# Designing a minibinder against a family 2 glycosyl transferase

The target is a family 2 glycosyl transferase from Actinomycetes.

Target sequence: MSSPEISVCMAAYNGARYIGEQLRSILDQLGPDDEVVVVDDASKDATADVVEAVGDPRVRLLRAPANRGYVRTFEAAIQAARGRFVFLADQDDVWRAGRVTAMRAALEDRAVVATNLATLGRGGTLTGPFGQPDWHLRAADSDRPWRNVLGILAGNRPYYGCAMAVRRDALTVALPFPAYLNESHDLWLALVGNLSHSMRHLELRSIERRLHGENQTPNRPRGPLAVLRSRLLLLRAIATLLVRRRRLRTAG

Starting binder: FFLTPFDPPPSSESWKTKKEIEEEDKIYRLYFKKDGSINIENFKKLMKIFKKLNKIFFKLFLKKLKL

The predicted pose of the binder on its target:
Amino acid sequence: MSSPEISVCMAAYNGARYIGEQLRSILDQLGPDDEVVVVDDASKDATADVVEAVGDPRVRLLRAPANRGYVRTFEAAIQAARGRFVFLADQDDVWRAGRVTAMRAALEDRAVVATNLATLGRGGTLTGPFGQPDWHLRAADSDRPWRNVLGILAGNRPYYGCAMAVRRDALTVALPFPAYLNESHDLWLALVGNLSHSMRHLELRSIERRLHGENQTPNRPRGPLAVLRSRLLLLRAIATLLVRRRRLRTAG
Amino acid sequence: FFLTPFDPPPSSESWKTKKEIEEEDKIYRLYFKKDGSINIENFKKLMKIFKKLNKIFFKLFLKKLKL
């Protein structure tokens, strides 16, 4: 049996309401040999039953024995993936037409690809951390990795994991996720791409992100202590990746 | 200016407890009015705090890069 070209990695937890629609939007863009790896993080609703009911042989459901959170759930999905290209998916978005075609083409040249998103139902755009309208990743910044890393540290780069994909060779650096990584798996992958000079920003909005609650914006402010902890985590992630890259160079 | 009050991206709502969502909503209301516009007075206070944090963060940032 040949390995799939594309693996879609989805973390699922209590997503029964939306996961069926999301899986359909994904499967419509995949070839017959591609796969969707869904890791169910010990959901308490019918999430696993909805995934099984899809009945598509390209869908692989893995059930975690206990809830470990979305970072470990994505790590498990990525570790189980077989494809040359690994796309990340949230359980409750909708993939827009053209996502797979555009991102796959970019992954021939770059090891990590990030796209933009739109909001489901309103068709709106993101508002940036200083109130700037239409906050998004710019294609021109693909070749400015230092600016992107500083932007990540400042909270001023909208890298969403659900809008990202990686080529398998990036996983030799990215896996395992460090034990301390309890949030921001997407920024971890964005750092992998930028520190290796292999990040591609595509300006297309490849998904429609579902908004929940009353706030009607996909980003939320955090308190100062949480921001400081996040930035220290990201500094530690940079240091980890620099060490990993050095080891790979000397092992070669 | 290095640190801002925002972190993209947020975790999925399904992994958040009701208590976590309520706490985030309280923080949101400190800095934004119901119409989504910034509460200017509270935002100015926040920016003073982040200016102080940026000094600390640069010291830690330089130390971490020596790894």
């Amino acid at each position: 049996m040949s390995s799939p070209e594309i693996s879609v990695c989805m973390a699922a937890y209590n997503g029964a309401r939306y996961i069926g629609e999301q899986l359909r939007s994904i499967l419509d863009q995949l070839g017959p040999d591609d796969e969707v790896v869904v890791v169910d993080d010990a959901s308490k609703d019918a999430t696993a039953d909805v995934v099984e009911a899809v009945g598509d042989p390209r869908v692989r459901l893995l059930r975690a024995p206990a809830n470990r959170g979305y970072v470990r759930t994505f790590e498990a999905a990525i570790q189980a993936a077989r494809g040359r290209f690994v796309f990340l998916a949230d359980q409750d978005d909708v993939w827009r037409a053209g996502r797979v075609t555009a991102m796959r083409a970019a992954l021939e040249d770059r090891a990590v690809v990030a796209t933009n998103l739109a909001t489901l139902g309103r068709g709106g755009t993101l508002t940036g951390p200083f109130g700037q309208p239409d906050w998004h990743l710019r294609a021109a910044d693909s070749d400015r990795p230092w600016r992107n890393v500083l932007g990540i540290l400042a909270g001023n780069r909208p890298y969403y994991g659900c809008a990202m994909a990686v080529r398998r060779d990036a996983l030799t650096v990215a896996l395992p996720f460090p034990a301390y990584l309890n949030e921001s798996h997407d920024l971890w992958l964005a750092l992998v791409g930028n520190l290796s000079h292999s990040m591609r920003h595509l300006e297309l909005r490849s998904i429609e992100r579902r908004l929940h609650g009353e706030n009607q914006t996909p980003n939320r402010p955090r308190g100062p202590l949480a921001v400081l902890r996040s930035r220290l985590l990201l500094l530690r992630a940079i240091a980890t990746l620099l060490v990993r890259r050095r080891r790979l160079r000397t092992a070669g | 200016f290095f640190l801002t009050p925002f972190d993209p991206p947020p975790s999925s709502e399904s992994w958040k407890t009701k208590k976590e969502i309520e706490e985030e909503d309280k923080i949101y209301r400190l800095y934004f009015k119901k119409d989504g516009s910034i509460n200017i007075e509270n935002f100015k206070k926040l920016m003073k705090i982040f200016k102080k944090l940026n000094k600390i963060f640069f010291k830690l940032f330089l130390k971490k890069l020596k790894l």

Every structure and outcome here comes from computation, with nothing measured at the bench.

## The binder's N-terminal loop

Round 1 tests W15H with F57W, and this binder is predicted to bind more weakly than the starting design. The binder's W15 lies against target A11, A12, Y13, G69 and Y70 and hydrogen-bonds to D41, while its F57 rests on target R231 and L235. Histidine may be too small to replace that indole, but the variant cannot be placed reliably, so contacts cannot assign the blame. The starting sequence remains the working design.

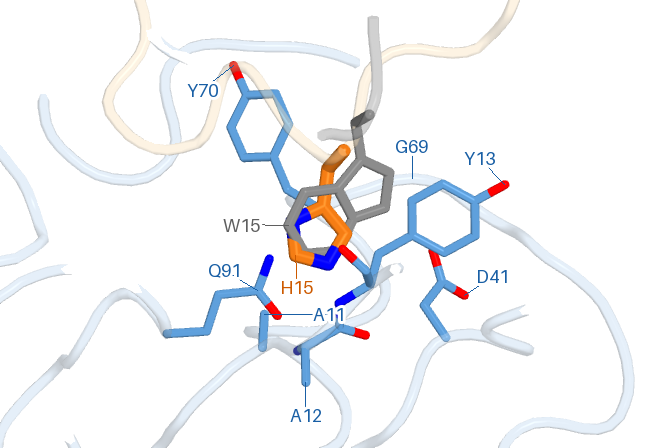
W15H beside target Y13, D41 and Y70, with the old side chain gray, the new one orange and target residues blue. The close-ups each come from a single predicted structure, whose polar contacts are dashed; some don't hold up in repeat predictions, and the text doesn't count them.

In round 2, with S14A and R29D, predicted affinity stays about level. Alanine gives up the serine's hydrogen bonds to target Q91 and the Y13 backbone, and the binder's helix 1 loses a glancing contact between its R29 and target N215. These contacts look dispensable, although a new hydrogen bond from the binder's P10 backbone to target R209 may compensate. Neither swap is kept.

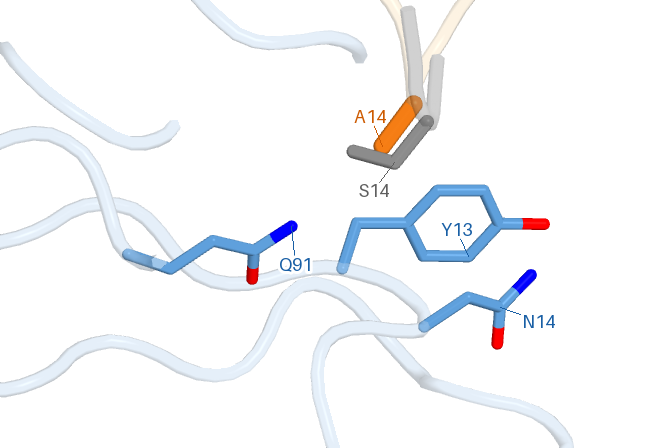
S14A beside target Y13, N14 and Q91.

After F6Y and E13A in round 3, the binder is expected to hold on more loosely than the working design. Its F6 sits against target P129 and P221, and its E13 touches target H212 and forms a salt bridge with R220. Either an added hydroxyl or a lost charge could hurt, but the modelled complex is too uncertain to say. Both swaps are dropped.

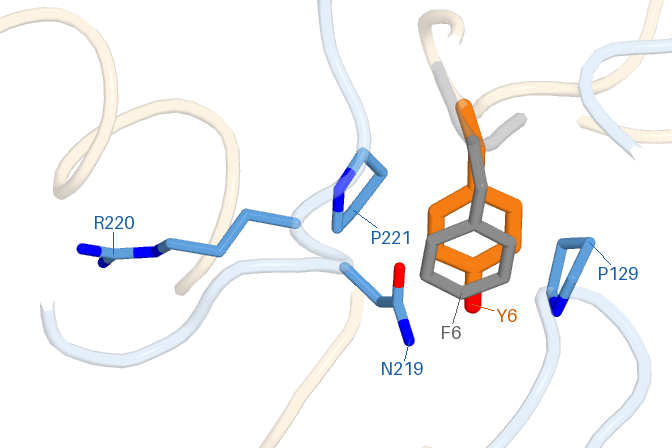
F6Y beside target P129, N219, R220 and P221.

With P9Y and S12H installed in round 4, the prediction is a far superior binder. Where proline touched target Y160, tyrosine reaches target G155 and L187 and hydrogen-bonds to the I152 backbone. Where serine only brushed target D92, histidine lies against target Y70 and hydrogen-bonds to D90. Each ring combines packing with a polar anchor, which plausibly explains the gain, though their shares cannot be separated. Both enter the working design.

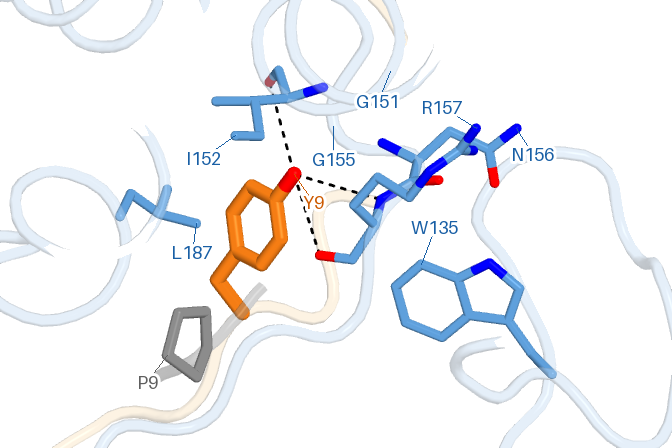
P9Y beside target I152, G155 and L187.

Round 5 brings D7K and E13D, which probably leave the binder attached less tightly, as modelled. The binder's D7 forms salt bridges with target R222 and R231. Lysine finds a hydrogen bond to target S184 but surrenders those bridges and sets a positive charge beside R222. The binder's new D13 gains a salt bridge to target R220, so the charge reversal is the likelier culprit. Neither swap stays.

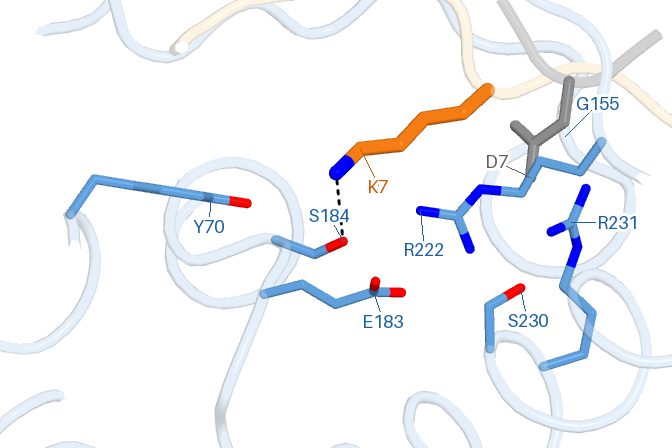
D7K beside target S184, R222 and R231.

The round 6 variant, Y9D with Y31V, is computed to bind less tightly than the working design. Aspartate abandons the tyrosine's contacts with target I152, G155 and L187 and lands near target E183, where repulsion is likely. In helix 1, valine still touches target P221 but cannot reproduce the hydrogen bond to the R222 backbone. The working design keeps both tyrosines.

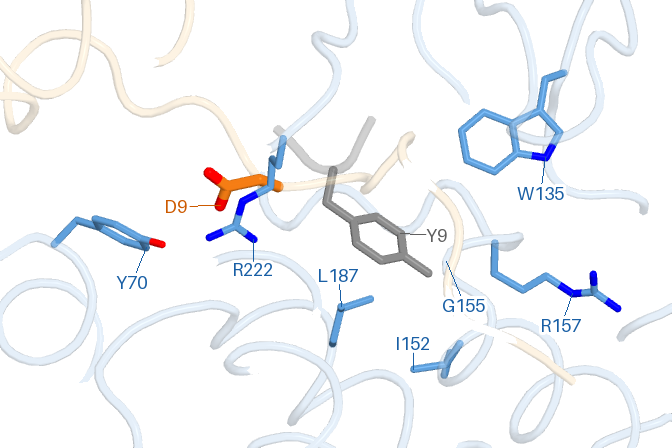
Y9D beside target I152, G155, L187 and R222.

Round 7 tests P10G with S14Y, and this binder is predicted to bind more strongly. The new tyrosine trades serine's hydrogen bonds for packing against target N14, D92 and H212 and a hydrogen bond to D92. Glycine loses proline's contact with target Y160, yet the binder's neighbouring Y9 now reaches target L234 and bonds through its backbone to target R222. A more flexible loop may let that ring settle better. Both swaps carry forward.

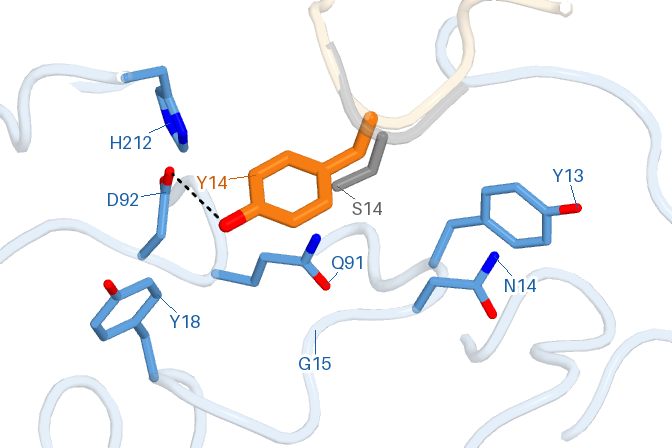
S14Y beside target N14, Q91, D92 and H212.

For round 8's variant, Y9M with H12L and L53V, predicted affinity falls sharply. Methionine makes only fleeting contacts where tyrosine packed closely and hydrogen-bonded to the target backbone at I152 and R157. The binder's L12 keeps target Y70 but loses H185, and its shorter V53 hardly reaches target P224. The whole binder shifts, and its F2 leaves target L150, L153 and A154. Hydrophobic bulk alone seems a poor substitute for the polar rings, and all three swaps are discarded.

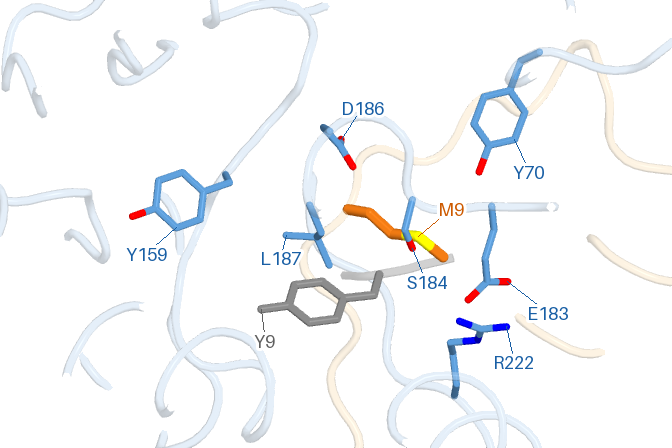
Y9M beside target Y70, D186, L187 and R222.

## Where the loop and helix 2 meet the target's helices

After T4F, Y14S and K64V in round 9, the modelled binder holds on more tightly than the working design. The lysine had no stable partner, whereas valine meets target L235 and A239, and the binder's adjacent L65 picks up target W146. Phenylalanine rests on target F130, as threonine did. The restored serine gives up tyrosine's contacts and bonds to target Q91 again, so a ring at binder position 14 appears optional. Added hydrophobic contact is a reasonable explanation, though no swap is isolated. All three are kept.

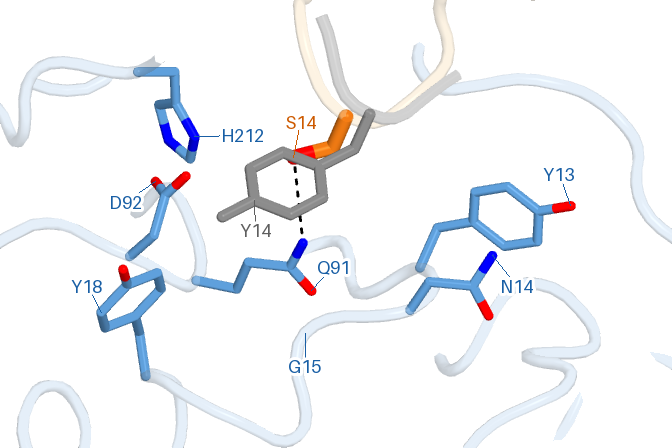
Y14S beside target N14, Q91, D92 and H212.

With F4T, Y9F and W15P in place, round 10 is predicted to give a far inferior binder. Phenylalanine retains target G155 and L187 but, lacking the hydroxyl, loses the bond to the I152 backbone; contacts with L234 and R222 go too. Proline reduces the tryptophan's broad footprint to target Y13 alone, with no bond to D41. Threonine still touches target F130, so the other two swaps look more costly. None is kept.

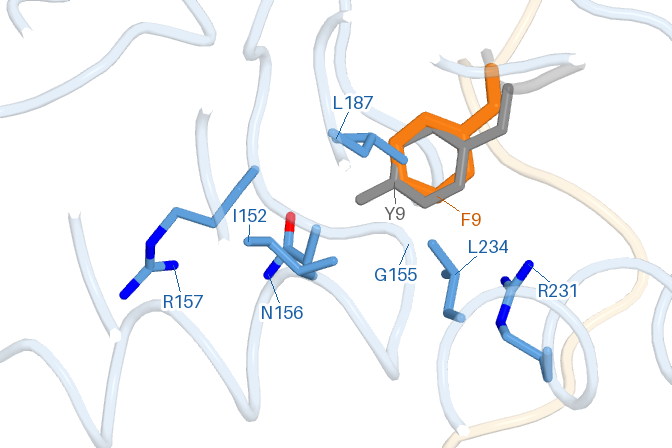
Y9F beside target I152, G155, L187 and L234.

Round 11's F2L, L3E and L53M are expected to leave the binder attached much less tightly. In the working design, F2 covers target L150, L153 and A154, while the binder's L3 covers target V227, L228 and R231. Now the leucine at position 2 takes over that second patch and glutamate moves to target F130, perhaps because a charge is hard to bury. The binder's D7 also loses its bridge to target R231, and its M53 keeps target L228 but not P224. The swaps are dropped.

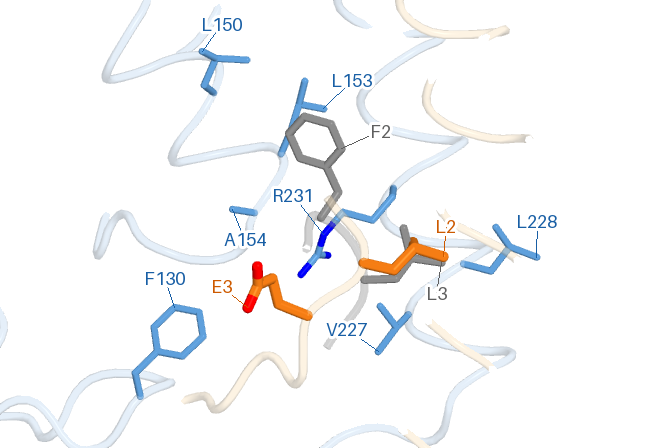
F2L and L3E beside target F130, L153, V227, L228 and R231.

The round 12 variant, S11A with F50Y, is computed to bind less tightly. Alanine removes a hydrogen bond to target R220. Tyrosine preserves the packing on target P224 and V227 and bonds to the R222 backbone, but the binder's Y31 loses its own bond to that backbone. The two tyrosines may compete, leaving nothing to offset the missing serine. The working design is unchanged.

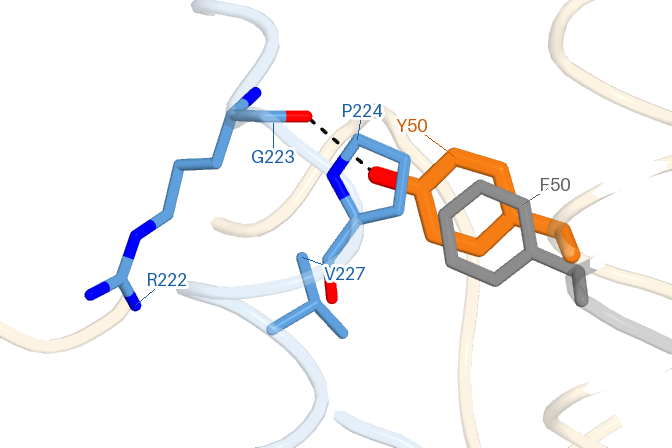
F50Y beside target R222, G223, P224 and V227.

Round 13 tests F2Y, V64I and L67G, and this binder is predicted to bind far more weakly. Tyrosine leaves the target's L150, L153 and A154 patch for F130, as though its hydroxyl were unwelcome there, and the binder's F1 moves in. The binder's L3 and Y9 lose contacts too. Isoleucine keeps valine's partners, target L235 and A239, but glycine forfeits the packing on A239 and a backbone hydrogen bond to target R246. None carries forward.

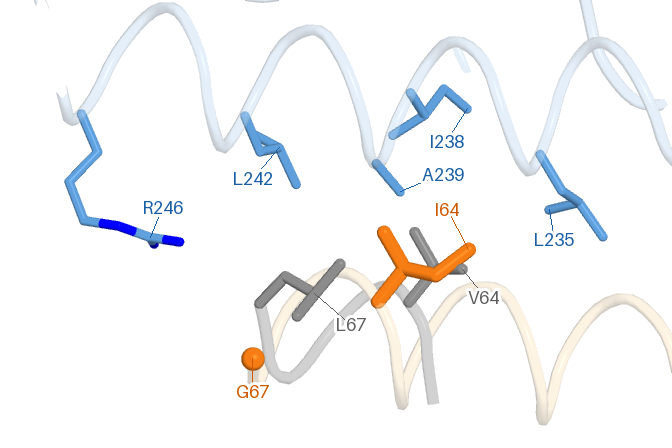
V64I and L67G beside target L235, A239 and R246.

For F50M with F61N in round 14, modelled affinity drops steeply. Methionine keeps target P224 but loses V227. The binder's F61 spans target L150, L153 and L235, a greasy surface that the small, polar asparagine only skims. The binder's F2 also lets go of its overlapping patch, suggesting that the two rings support each other. Both swaps are rejected.

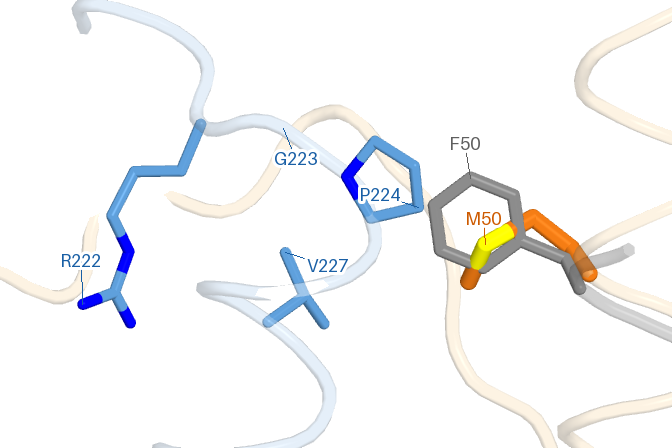
F50M beside target G223, P224 and V227.

## The binder's loop against the target's loops

After F6G, L60I and L67G in round 15, the binder's predicted hold is much looser. Its F6 contacts target P129, N219, R220 and P221; glycine scarcely reaches P129 and may also slacken the binder's loop. The C-terminal glycine again loses target A239 and R246. Isoleucine gains packing on target L232, apparently too little to compensate, and all three swaps are set aside.

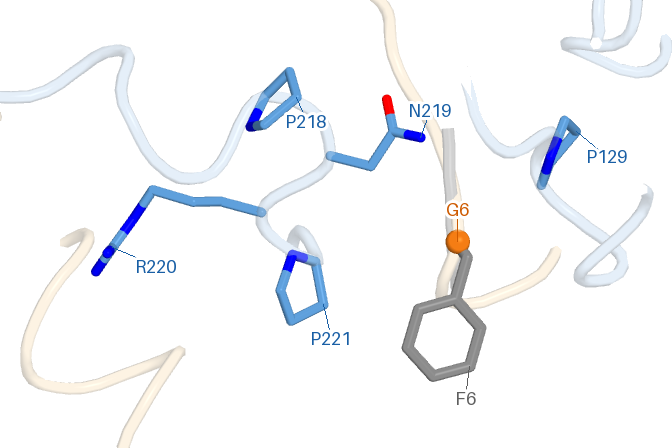
F6G beside target P129, N219, R220 and P221.

With L3E and Y9F installed in round 16, a far inferior binder is expected. Glutamate finds no lasting partner where leucine met target V227, L228 and R231. Phenylalanine leaves the tyrosine's site around target I152, G155 and L187 altogether, and the binder's F2 loses its patch. The same phenylalanine stayed partly seated in round 10, so L3E may contribute to this wider disruption. Neither is kept.

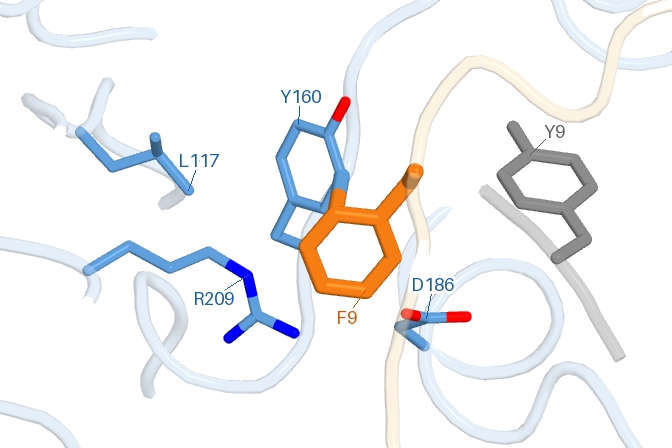
Y9F, with the old binder laid onto the new pose, beside target Y160, D186 and R209.

## What this target wants

The best design comes from round 9 and is predicted to bind far better than the start. It carries T4F, P9Y, P10G, S12H and K64V, with position 14 back to serine.

Final binder: FFLFPFDPYGSHESWKTKKEIEEEDKIYRLYFKKDGSINIENFKKLMKIFKKLNKIFFKLFLKVLKL

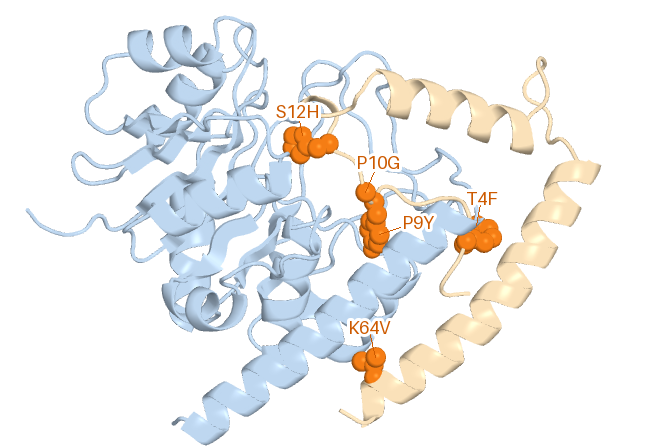
The whole final complex, with the target pale blue, the binder pale orange and side chains that differ from the start as orange spheres.

Because swaps always come in groups, preferences at single positions are inferences. In the binder's loop, the predictions favor rings that both pack and hydrogen-bond: Y9 at the target's I152 backbone, H12 at target Y70 and D90, and W15 around target D41. They also favor a negative charge at binder position 7, between target R222 and R231, and the binder's F6 and Y31 against target P221. Glycine suits binder position 10, and position 14 is comparatively tolerant.

Against the target's helices, the predictions favor nonpolar side chains. The binder's F2 and F61 share target L150 and L153, its L3, F50 and L53 cover the target's P224 to L228 stretch, and its F57, V64 and L67 continue along target L235 and A239.

The changes to avoid, by these predictions, are adding charge or polarity at binder positions 2, 3 and 61, placing a positive charge at 7, and shrinking F6, W15 or L67. Every variant that replaces the binder's Y9, even with phenylalanine, is predicted to bind more weakly.